The target is a bacterial PIG-L family deacetylase.

Target sequence: MKILCVIAHPDDETLGCGGTMVRLVAEGHPVRVLLALRRSDPRGVEYWGTILQDFHRAAEVIGFEPVVSQPMVEERVADAGVRELHDVVLPHVEWADTVLTHWPGDVHQVHRTVARSVEIATRPFRRRRNVYSFEVPTSTDQAFGPAFVPHMYVVLEEEQAEVKVEAMGCYSTESAPGRTPEDLRRRMQVRGAEIGVRYAETFAVQRQFM

Starting antibody Fv, with its heavy (HC) and light (LC) chains each numbered sequentially: VH: QVQLQQSGPGLVKPSGTLSLTCAVSGASIEDFQVWSWVRQSPGRGLEWIGGIVDPESKFYSPSLKSRVTMSVDQPKNQFSLHLTSVTAADTAVYYCARSEFKRHYWGQGTLVTVSS VL: DIQLTQSPSSLSVSVGDRVTITCRASQAIYRLLAWYQQKPGKAPKLLLYAANKLQSGVPSRFSGSGSGTDFTLTISSLQPEDFATYYCQHSGPLHFFGGGTKVEIK

Here is the predicted structure of the unmutated complex.
Amino acid sequence: MKILCVIAHPDDETLGCGGTMVRLVAEGHPVRVLLALRRSDPRGVEYWGTILQDFHRAAEVIGFEPVVSQPMVEERVADAGVRELHDVVLPHVEWADTVLTHWPGDVHQVHRTVARSVEIATRPFRRRRNVYSFEVPTSTDQAFGPAFVPHMYVVLEEEQAEVKVEAMGCYSTESAPGRTPEDLRRRMQVRGAEIGVRYAETFAVQRQFM
Amino acid sequence: QVQLQQSGPGLVKPSGTLSLTCAVSGASIEDFQVWSWVRQSPGRGLEWIGGIVDPESKFYSPSLKSRVTMSVDQPKNQFSLHLTSVTAADTAVYYCARSEFKRHYWGQGTLVTVSS
Amino acid sequence: DIQLTQSPSSLSVSVGDRVTITCRASQAIYRLLAWYQQKPGKAPKLLLYAANKLQSGVPSRFSGSGSGTDFTLTISSLQPEDFATYYCQHSGPLHFFGGGTKVEIK
């Protein structure tokens, strides 16, 4: 099964589905993570090379194939509309059997635009694909609504959960409340407890076919 | 499959500029990855010189940063190394490499001798 | 700067021996460590990446362990083709190499 994860920013893939990707790779599934957006603010431009290397390091730790689109879409353009992002995303969706992406109700506008681009690119008149939304701590959970509600649980072994935490260490992110190693473990444990296991990651089902 | 083919002069005069080119086939230089130069001098180990993540993002070893530049020629699918003000200490076998995620490829190596 | 210290610098060993090579990082590098094999006159060959993941086509007698600062490369039963120099490398922003470990016939 070919898995495509479509993200707005480096680290979203690890925060949202890092443990799931560790498991899928171990089970022999090809996993690609598509980064189609680049930041155009002064700080994002200054640290772009470092951010790209962090993305590639997380890819080595988790085992996903990092894909940086050509061309990339500037974040400012994606804030104004979905068309340019959709056109970049579509060829990569054509490779995939299953697509993982952002929750469409996320507080971050660019996360919503990525989700919308995937929604359009996965319209079933082309080909039926499973589509699941992940949640990003301190983003998805900060929207007024509609709230993320888990439909699908991916059970994780302890090692898989710890690899996600280690992969977050690749990123030069502030150790803010909600994203510390203990916070990430706690979130996986809360989701696991909902179904009587120790660790889980959760997804909202956008499309599923049998 | 990806192949890296090196070219450039093997003899450079002291205080001159060492210039090497790596031609990529089987992949686009723009697809992604860290495109690197590494050298190995006699009696010393491997030394990373620098790498290109994309045409705007280049990283150089701190010890060489003042003398090294790298460039990409997208139409030719090539990347290049330039090392200025060379001395005998820069005599080494130079390799280009693609060094990321499961796919690590090396050029054939080029011995560059710095001599009068 | 991250410094990688390999030990030992050389080994004299026999075919069939278990070989262990260590690499220590001057600061934590998580699992961002690769191992290379190099034979004279050849480009280095990747053996392991992300500390313990075996590169395609590399025999299973090679294994790696470690996270953080202390890493090992193990050859469970040395074969004649394994006499070579081995390097660790940090795959961070600056891709520093260790000093190398020469494995030679006793």
């Amino acid at each position: 099964m070919k898995i495509l994860c479509v993200i707005a920013h480096p680290d979203d893939e690890t925060l949202g589905c890092g443990g799931t990707m560790v498991r899928l790779v171990a089970e022999g599934h090809p996993v690609r993570v598509l980064l189609a957006l680049r930041r155009s603010d002064p700080r994002g431009v200054e640290y772009w090379g470092t951010i790209l290397q962090d993305f590639h390091r997380a890819a080595e730790v988790i085992g996903f194939e990092p894909v940086v689109s050509q061309p990339m879409v500037e974040e400012r353009v994606a804030d104004a509309g979905v068309r340019e992002l959709h056109d970049v995303v579509l060829p990569h969706v054509e490779w995939a059997d299953t697509v993982l992406t952002h929750w469409p109700g996320d507080v971050h506008q660019v996360h919503r635009t990525v989700a919308r681009s995937v929604e359009i690119a996965t319209r079933p008149f082309r080909r039926r694909r499973n589509v699941y939304s992940f949640e990003v701590p301190t983003s998805t959970d900060q929207a007024f609504g509609p709230a993320f509600v888990p439909h699908m649980y991916v059970v994780l072994e302890e090692e898989q959960a710890e690899v996600k935490v280690e992969a977050m260490g690749c990123y030069s992110t502030e150790s803010a409340p909600g994203r510390t190693p203990e916070d990430l473990r706690r979130r996986m444990q809360v989701r696991g407890a909902e179904i009587g296991v120790r660790y889980a990651e959760t997804f909202a089902v956008q499309r599923q076919f049998m | 499959q990806v192949q890296l083919q090196q070219s450039g002069p093997g003899l450079v005069k002291p205080s001159g500029t060492l210039s090497l080119t790596c031609a990529v086939s089987g992949a686009s230089i723009e697809d992604f990855q860290v495109w690197s130069w590494v050298r190995q001098s006699p009696g010393r180990g491997l030394e990373w010189i620098g790498g290109i993540v994309d045409p705007e993002s280049k990283f150089y070893s701190p010890s060489l940063k003042s003398r090294v530049t790298m460039s990409v020629d997208q139409p030719k699918n090539q990347f290049s190394l330039h090392l200025t003000s060379v001395t005998a200490a820069d005599t080494a076998v130079y390799y280009c490499a693609r060094s990321e995620f499961k796919r690590h490829y090396w050029g054939q190596g080029t011995l560059v001798t710095v001599s009068s | 700067d991250i410094q990688l210290t390999q030990s030992p610098s050389s080994l004299s060993v026999s075919v069939g021996d278990r070989v262990t090579i260590t690499c220590r990082a001057s600061q934590a590098i998580y699992r961002l460590l690769a191992w290379y094999q190099q034979k004279p006159g050849k480009a280095p060959k990747l053996l392991l990446y992300a500390a313990n993941k075996l590169q395609s086509g590399v025999p299973s007698r090679f294994s790696g362990s470690g996270s953080g600062t202390d890493f090992t490369l193990t050859i469970s039963s040395l074969q004649p083709e394994d006499f070579a120099t081995y390097y660790c490398q940090h795959s961070g922003p600056l891709h520093f190499f260790g000093g190398g470990t020469k494995v030679e016939i006793k």

All structures and binding effects here are predictions from modelled interfaces, not measurements.

## Variant 1

The HC p.Glu30Ala, p.Ser57Tyr form of the binder is predicted to grip the target less tightly than the starting design, which is kept. In CDR-H1, HC Glu30 has a backbone hydrogen bond to target Gln70, while in CDR-H2, HC Ser57 grazes target Trp48 and Gly49. The variant cannot be placed reliably, so its contacts are unknown. Tyrosine may crowd the target helix, but either change could be responsible.

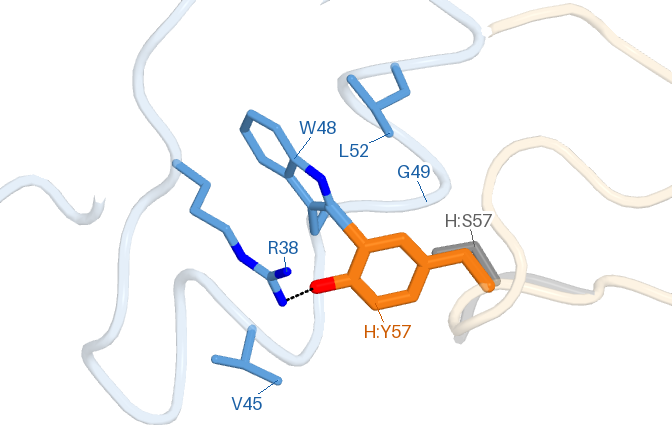
HC p.Ser57Tyr near target Trp48 and Gly49, with the old side chain gray, the new one orange and target residues blue. Dashes in these pictures mark polar contacts in a single prediction; the text follows the consensus of the predictions, so the two can differ.

## Variant 2

With LC p.Pro93Ala, binding would probably be improved, and the change is carried forward. Proline in CDR-L3 rests against target Arg57, whereas alanine only brushes Arg57 and Gln53. Elsewhere, LC Ala50 gains packing and a backbone hydrogen bond with target Glu60. Removing the rigid ring may let the light chain settle more favorably.

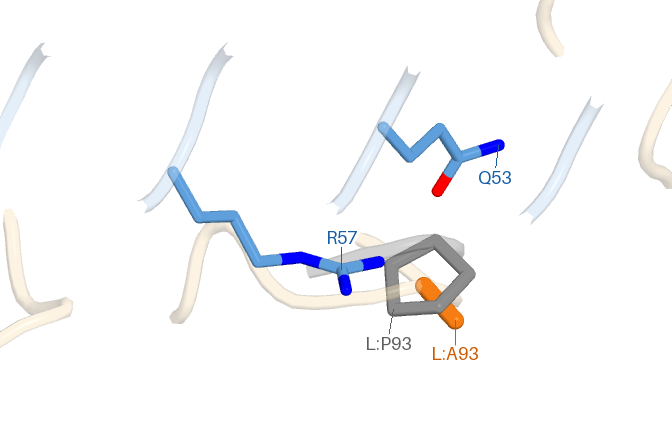
LC p.Pro93Ala beside target Gln53 and Arg57.

## Variant 3

HC p.Phe101Asp with LC p.Leu32Asn yields a binder predicted to grip far less firmly than the best design so far, and both are dropped. HC Phe101 in CDR-H3 lies across target Gly63 to Pro66, and LC Leu32 in CDR-L1 meets target Arg57 and Val61. No dependable model of the new complex emerges. Both changes make a hydrophobic contact residue polar, which plausibly costs packing.

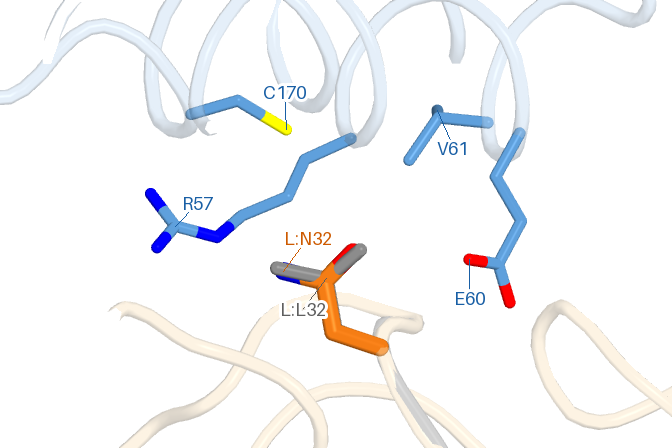
LC p.Leu32Asn near target Arg57 and Val61, with the variant laid onto the earlier design's pose.

## Variant 4

In the LC p.Ser91Arg, p.His95Leu variant, the predicted bond with the target is stronger, making this the best design so far. In CDR-L3, serine's hydrogen bond to target Glu60 gives way to arginine's salt bridge and packing. LC Leu95 loses histidine's faint touch on target Gln53. LC Ala93 gains a backbone hydrogen bond to that glutamine, while LC Ala50 releases target Glu60. The charge pair is the likelier benefit, though it is not tested alone.

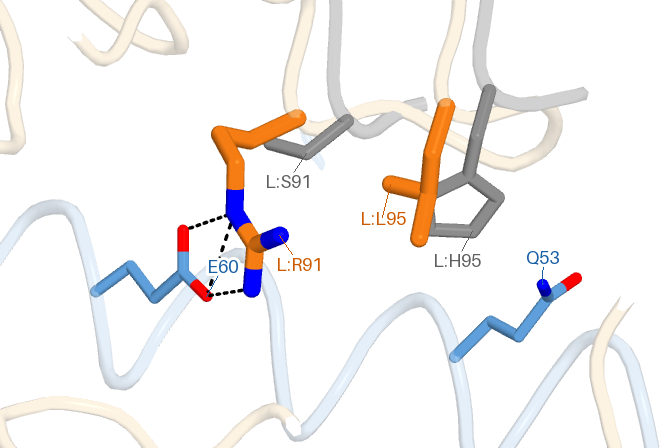
LC p.Ser91Arg and p.His95Leu with target Gln53 and Glu60.

## Variant 5

The HC p.Glu30Asp, p.Phe32Asn form is expected to hold the target less tightly and is set aside. HC Asp30 makes a backbone hydrogen bond to target Gln70, which glutamate now only skims. HC Phe32 covers target Leu52, Val68 and Met72 and hydrogen-bonds through its backbone to target His56. Asparagine keeps only the Val68 contact, and HC Val53 also leaves target Gln53. Uncovering the hydrophobic patch may contribute to the loss.

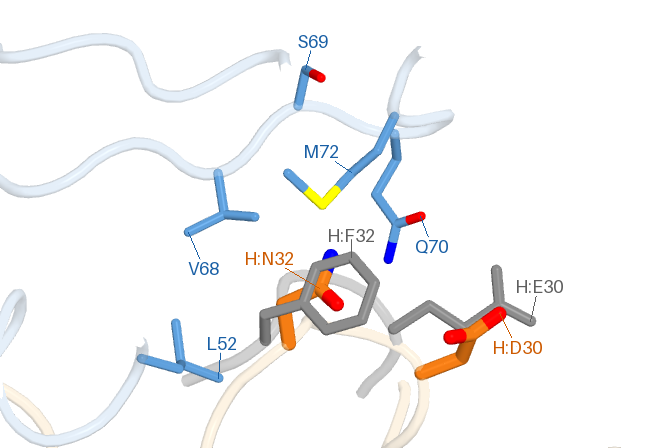
HC p.Phe32Asn and p.Glu30Asp near target Leu52, Val68, Gln70 and Met72.

## Variant 6

If LC p.Arg31Tyr and p.Ala93Pro were adopted, binding would probably be severely compromised, so neither is kept. Tyrosine in CDR-L1 lies against target Val61, Val163 and Glu166 but cannot reproduce arginine's salt bridge to Glu166. Proline retains the backbone hydrogen bond to target Gln53 and again meets Arg57. Both the lost charge and the reversal of a helpful change may count.

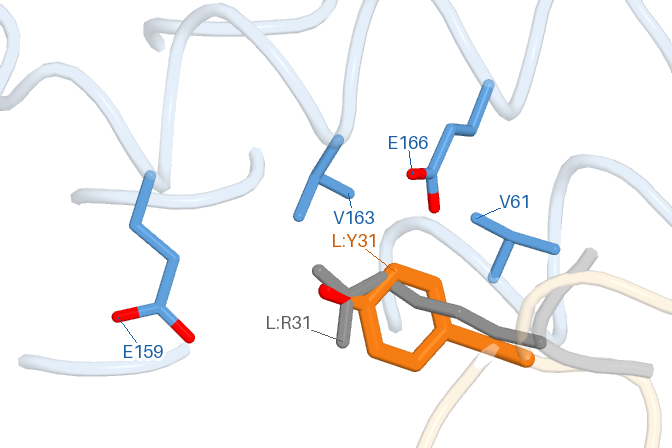
LC p.Arg31Tyr among target Val61, Glu159, Val163 and Glu166.

## Variant 7

HC p.Phe59Asn with LC p.Arg31Lys gives a binder predicted to grip far less firmly, and the pair is discarded. HC Phe59 in CDR-H2 sits against target Gly49 and Gln53, and LC Arg31 pairs with target Glu166. The variant's placement is too uncertain to read contacts. Lysine preserves the charge, so the missing aromatic ring or arginine's particular shape may matter.

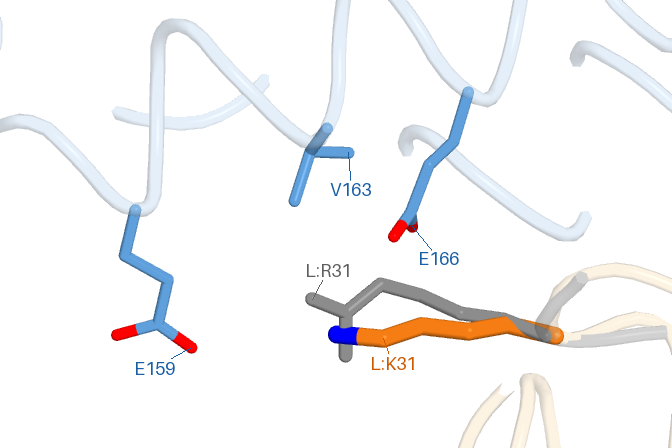
LC p.Arg31Lys near target Glu159, Val163 and Glu166.

## Variant 8

In the HC p.Asp31Leu, p.Phe32Asn variant, the modelled bond is stronger than in the best design so far, and both changes stay. HC Asp31 has no lasting contact, but leucine reaches target Gln70 and Met72. HC Asn32 gives up phenylalanine's contacts with target Leu52 and Met72, keeps Val68, and adds hydrogen bonds to His56 and the Pro66 backbone. The contrast with variant 5 suggests that asparagine works when a neighbor supplies hydrophobic cover, although HC position 30 also differs.

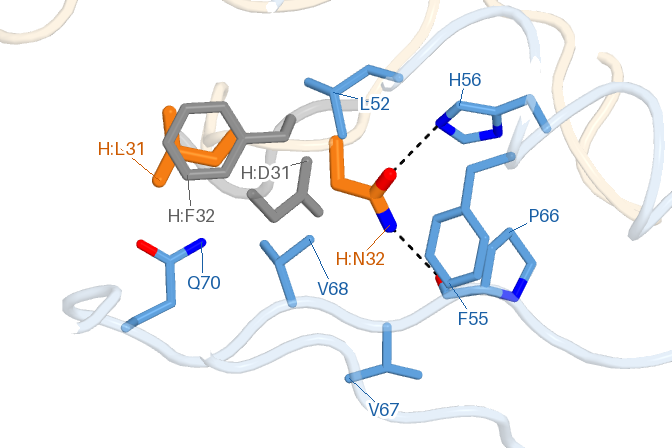
HC p.Phe32Asn and p.Asp31Leu near target His56, Pro66, Val68 and Gln70.

## Variant 9

The HC p.Glu30Asp form is predicted to grip much less tightly and is not retained. Either acid only skims target Gln70. Elsewhere, HC Asn32 loses a hydrogen bond to target His56, HC Val34 leaves that histidine, and HC Val53 leaves target Gly49. HC Ser57 and Phe101 gain contacts with target Gly49 and Gly63, respectively. The cost may come from CDR-H1 shifting, since the local contact does not explain it.

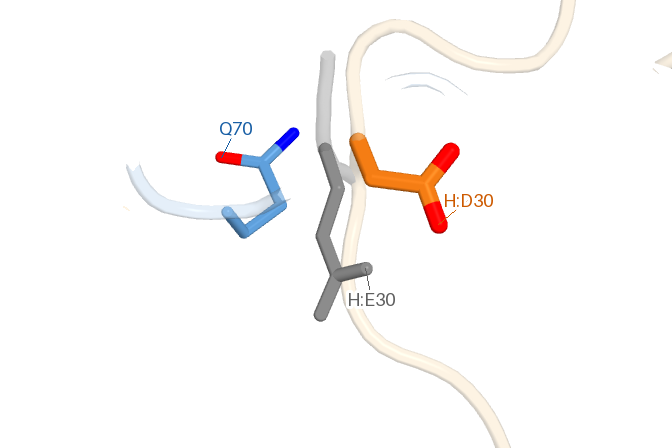
HC p.Glu30Asp beside target Gln70.

## Variant 10

With HC p.Asn32His and LC p.Lys53Arg, binding would probably suffer, so the best design so far stands. Histidine reaches target Met72 but loses asparagine's side-chain hydrogen bonds to target His56 and Pro66. In CDR-L2, arginine bonds to the backbone of target Glu60, Val61 and Ile62, where lysine makes only glancing contact. HC Val34 and Glu100 both leave target His56, so disruption there may outweigh the light-chain gains.

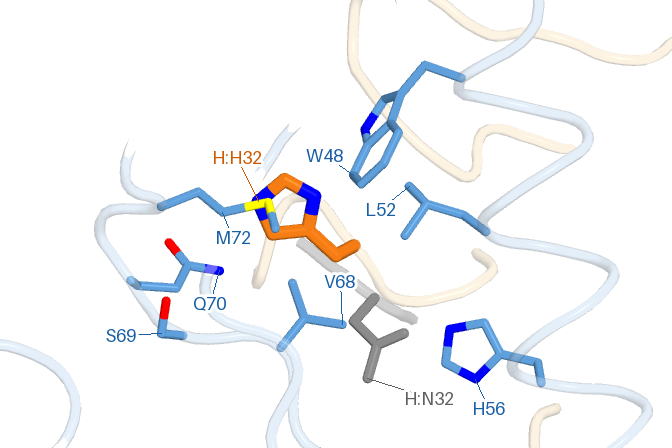
HC p.Asn32His near target His56, Val68 and Met72.

## Variant 11

HC p.Glu30Asp with p.Trp35Gln yields a binder expected to grip more firmly, and it becomes the best design so far. HC Asp30 now packs against and hydrogen-bonds to target Gln70. HC Leu31 gains target Leu52 and a backbone hydrogen bond to His56, while HC Asn32 trades its bonds to His56 and Pro66 for one to the Val68 backbone. Neither residue at HC position 35 holds a steady target contact. Because aspartate alone was costly, replacing the bulky tryptophan appears to help indirectly, perhaps by reseating CDR-H1.

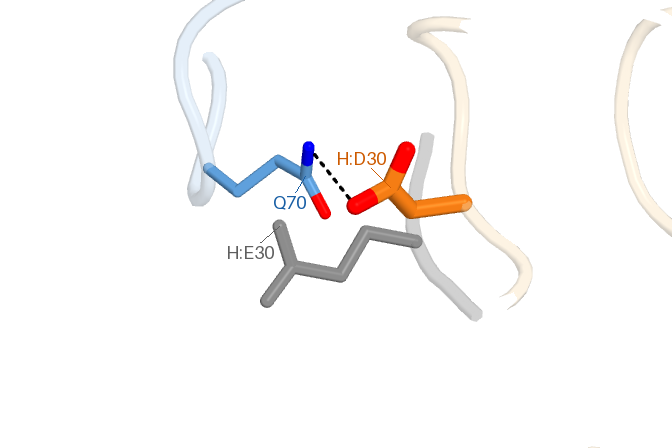
HC p.Glu30Asp next to target Gln70.

## Variant 12

In the HC p.Ser57Arg, LC p.Arg31Lys variant, the predicted bond is weaker, and neither change is kept. HC Arg57 presses on target Gly49, which serine only grazes, while HC Val53 loses that contact. LC Lys31 still touches target Glu166 but lacks arginine's salt bridges to Glu159 and Glu166. Arginine's broad guanidinium group probably spans these acids better, though the HC change may share the cost.

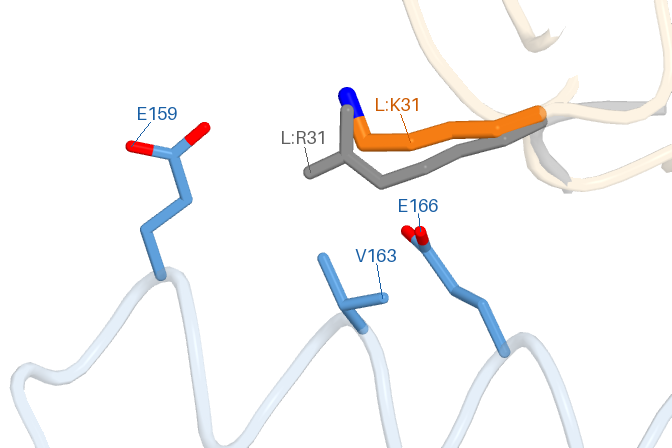
LC p.Arg31Lys with target Glu159, Val163 and Glu166.

## Variant 13

The HC p.Lys102Arg, LC p.Leu95His form is predicted to grip about as tightly as the best design so far, which remains in place. In CDR-H3, arginine just reaches target Val25 and Gly63, where lysine has no regular partner. Neither residue at LC position 95 engages the target steadily. Both positions seem peripheral.

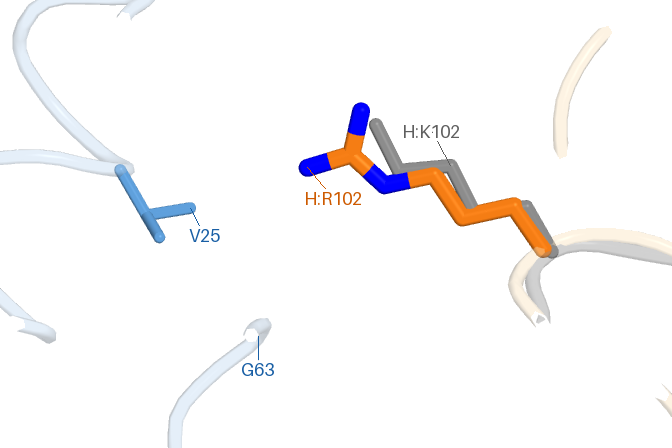
HC p.Lys102Arg near target Val25 and Gly63.

## Variant 14

If HC p.Gln33Ser were made, binding would probably be almost untouched, and it is not adopted here. Serine gives up glutamine's light touch on target His56. HC Asn32 and LC Arg91 gain packing with target Val67 and Glu60, respectively, while HC Asp30 loses its hydrogen bond, and HC Val53 and LC Tyr49 lose some packing. These shifts may roughly cancel.

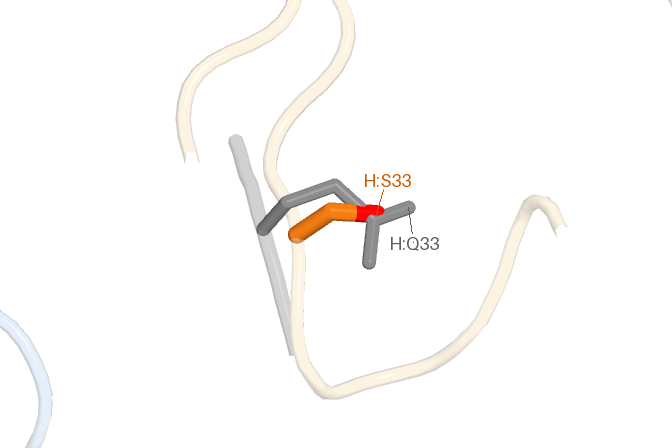
HC p.Gln33Ser, with no target residue close enough to be drawn.

## Variant 15

Combining HC p.Gln33Ser and p.Val34Ile with LC p.Ala50Val and p.Leu95His yields a binder predicted to grip more firmly, and all are kept. HC Ile34 reaches target His56, which valine no longer holds. In CDR-L2, LC Val50 fits against target Glu60 and Val61, which alanine only brushes. HC Ser33 and LC His95 remain marginal. HC Asn32 gains target Val67, while HC Asp30 leaves target Gln70 and LC Leu32 leaves target Val61. The slightly larger aliphatic side chains plausibly fill gaps, though neither is tested alone.

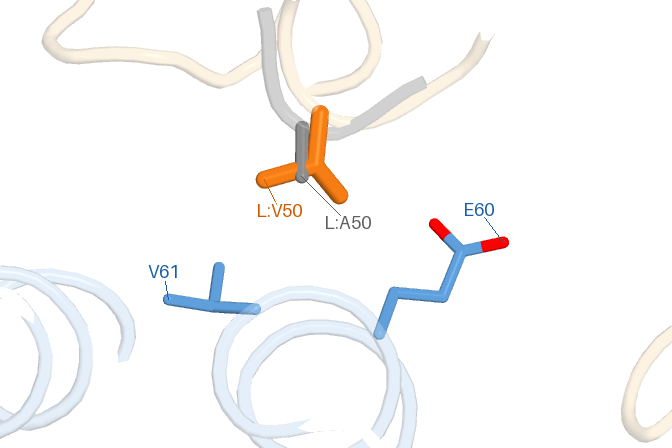
LC p.Ala50Val against target Glu60 and Val61.

## What the predictions favor

Variant 15 is the best design overall, with a confidently modelled interface and far better predicted binding than the start.

Final sequence: VH: QVQLQQSGPGLVKPSGTLSLTCAVSGASIDLNSIQSWVRQSPGRGLEWIGGIVDPESKFYSPSLKSRVTMSVDQPKNQFSLHLTSVTAADTAVYYCARSEFKRHYWGQGTLVTVSS VL: DIQLTQSPSSLSVSVGDRVTITCRASQAIYRLLAWYQQKPGKAPKLLLYVANKLQSGVPSRFSGSGSGTDFTLTISSLQPEDFATYYCQHRGALHFFGGGTKVEIK

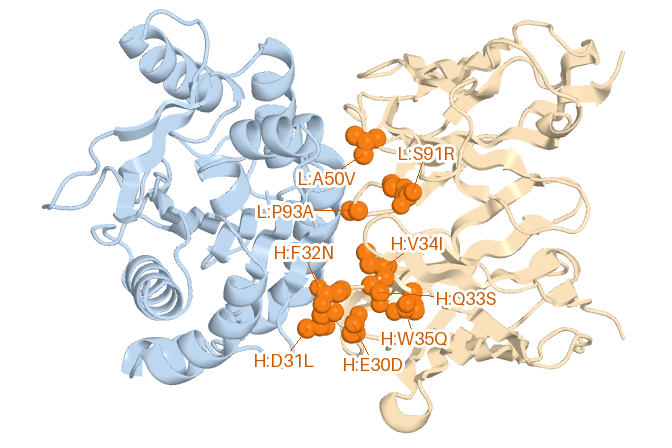
The whole final complex, with the target pale blue, the binder pale orange and side chains that differ from the start as orange spheres.

The predictions favor arginine opposite the target's acidic helix residues, at LC 91 for Glu60 and at LC 31 for Glu159 and Glu166. They also favor hydrophobic cover: HC Leu31 over target Leu52, Val68 and Met72, HC Ile34 on His56, HC Val53 and Phe59 along Gly49 and Gln53, HC Phe101 over Phe64 to Pro66, and LC Val50 at Glu60 and Val61.

Polar partners complete the modelled interface. HC Asn32 bonds to the target strand at Val68, HC Asp54 to target Arg38 and Trp48, LC Lys53 to the backbone of target Glu60 and Val61, and the LC Gly92 backbone to target Arg57.

The predictions disfavor proline at LC 93, and aspartate at HC 30 while HC Trp35 remains. On the weaker evidence of paired changes, they also argue against replacing LC Arg31, putting bulky residues at HC 57, or making HC Phe59, HC Phe101 or LC Leu32 polar. CDR-H1 changes are best judged together, since their predicted effects depend on their neighbors.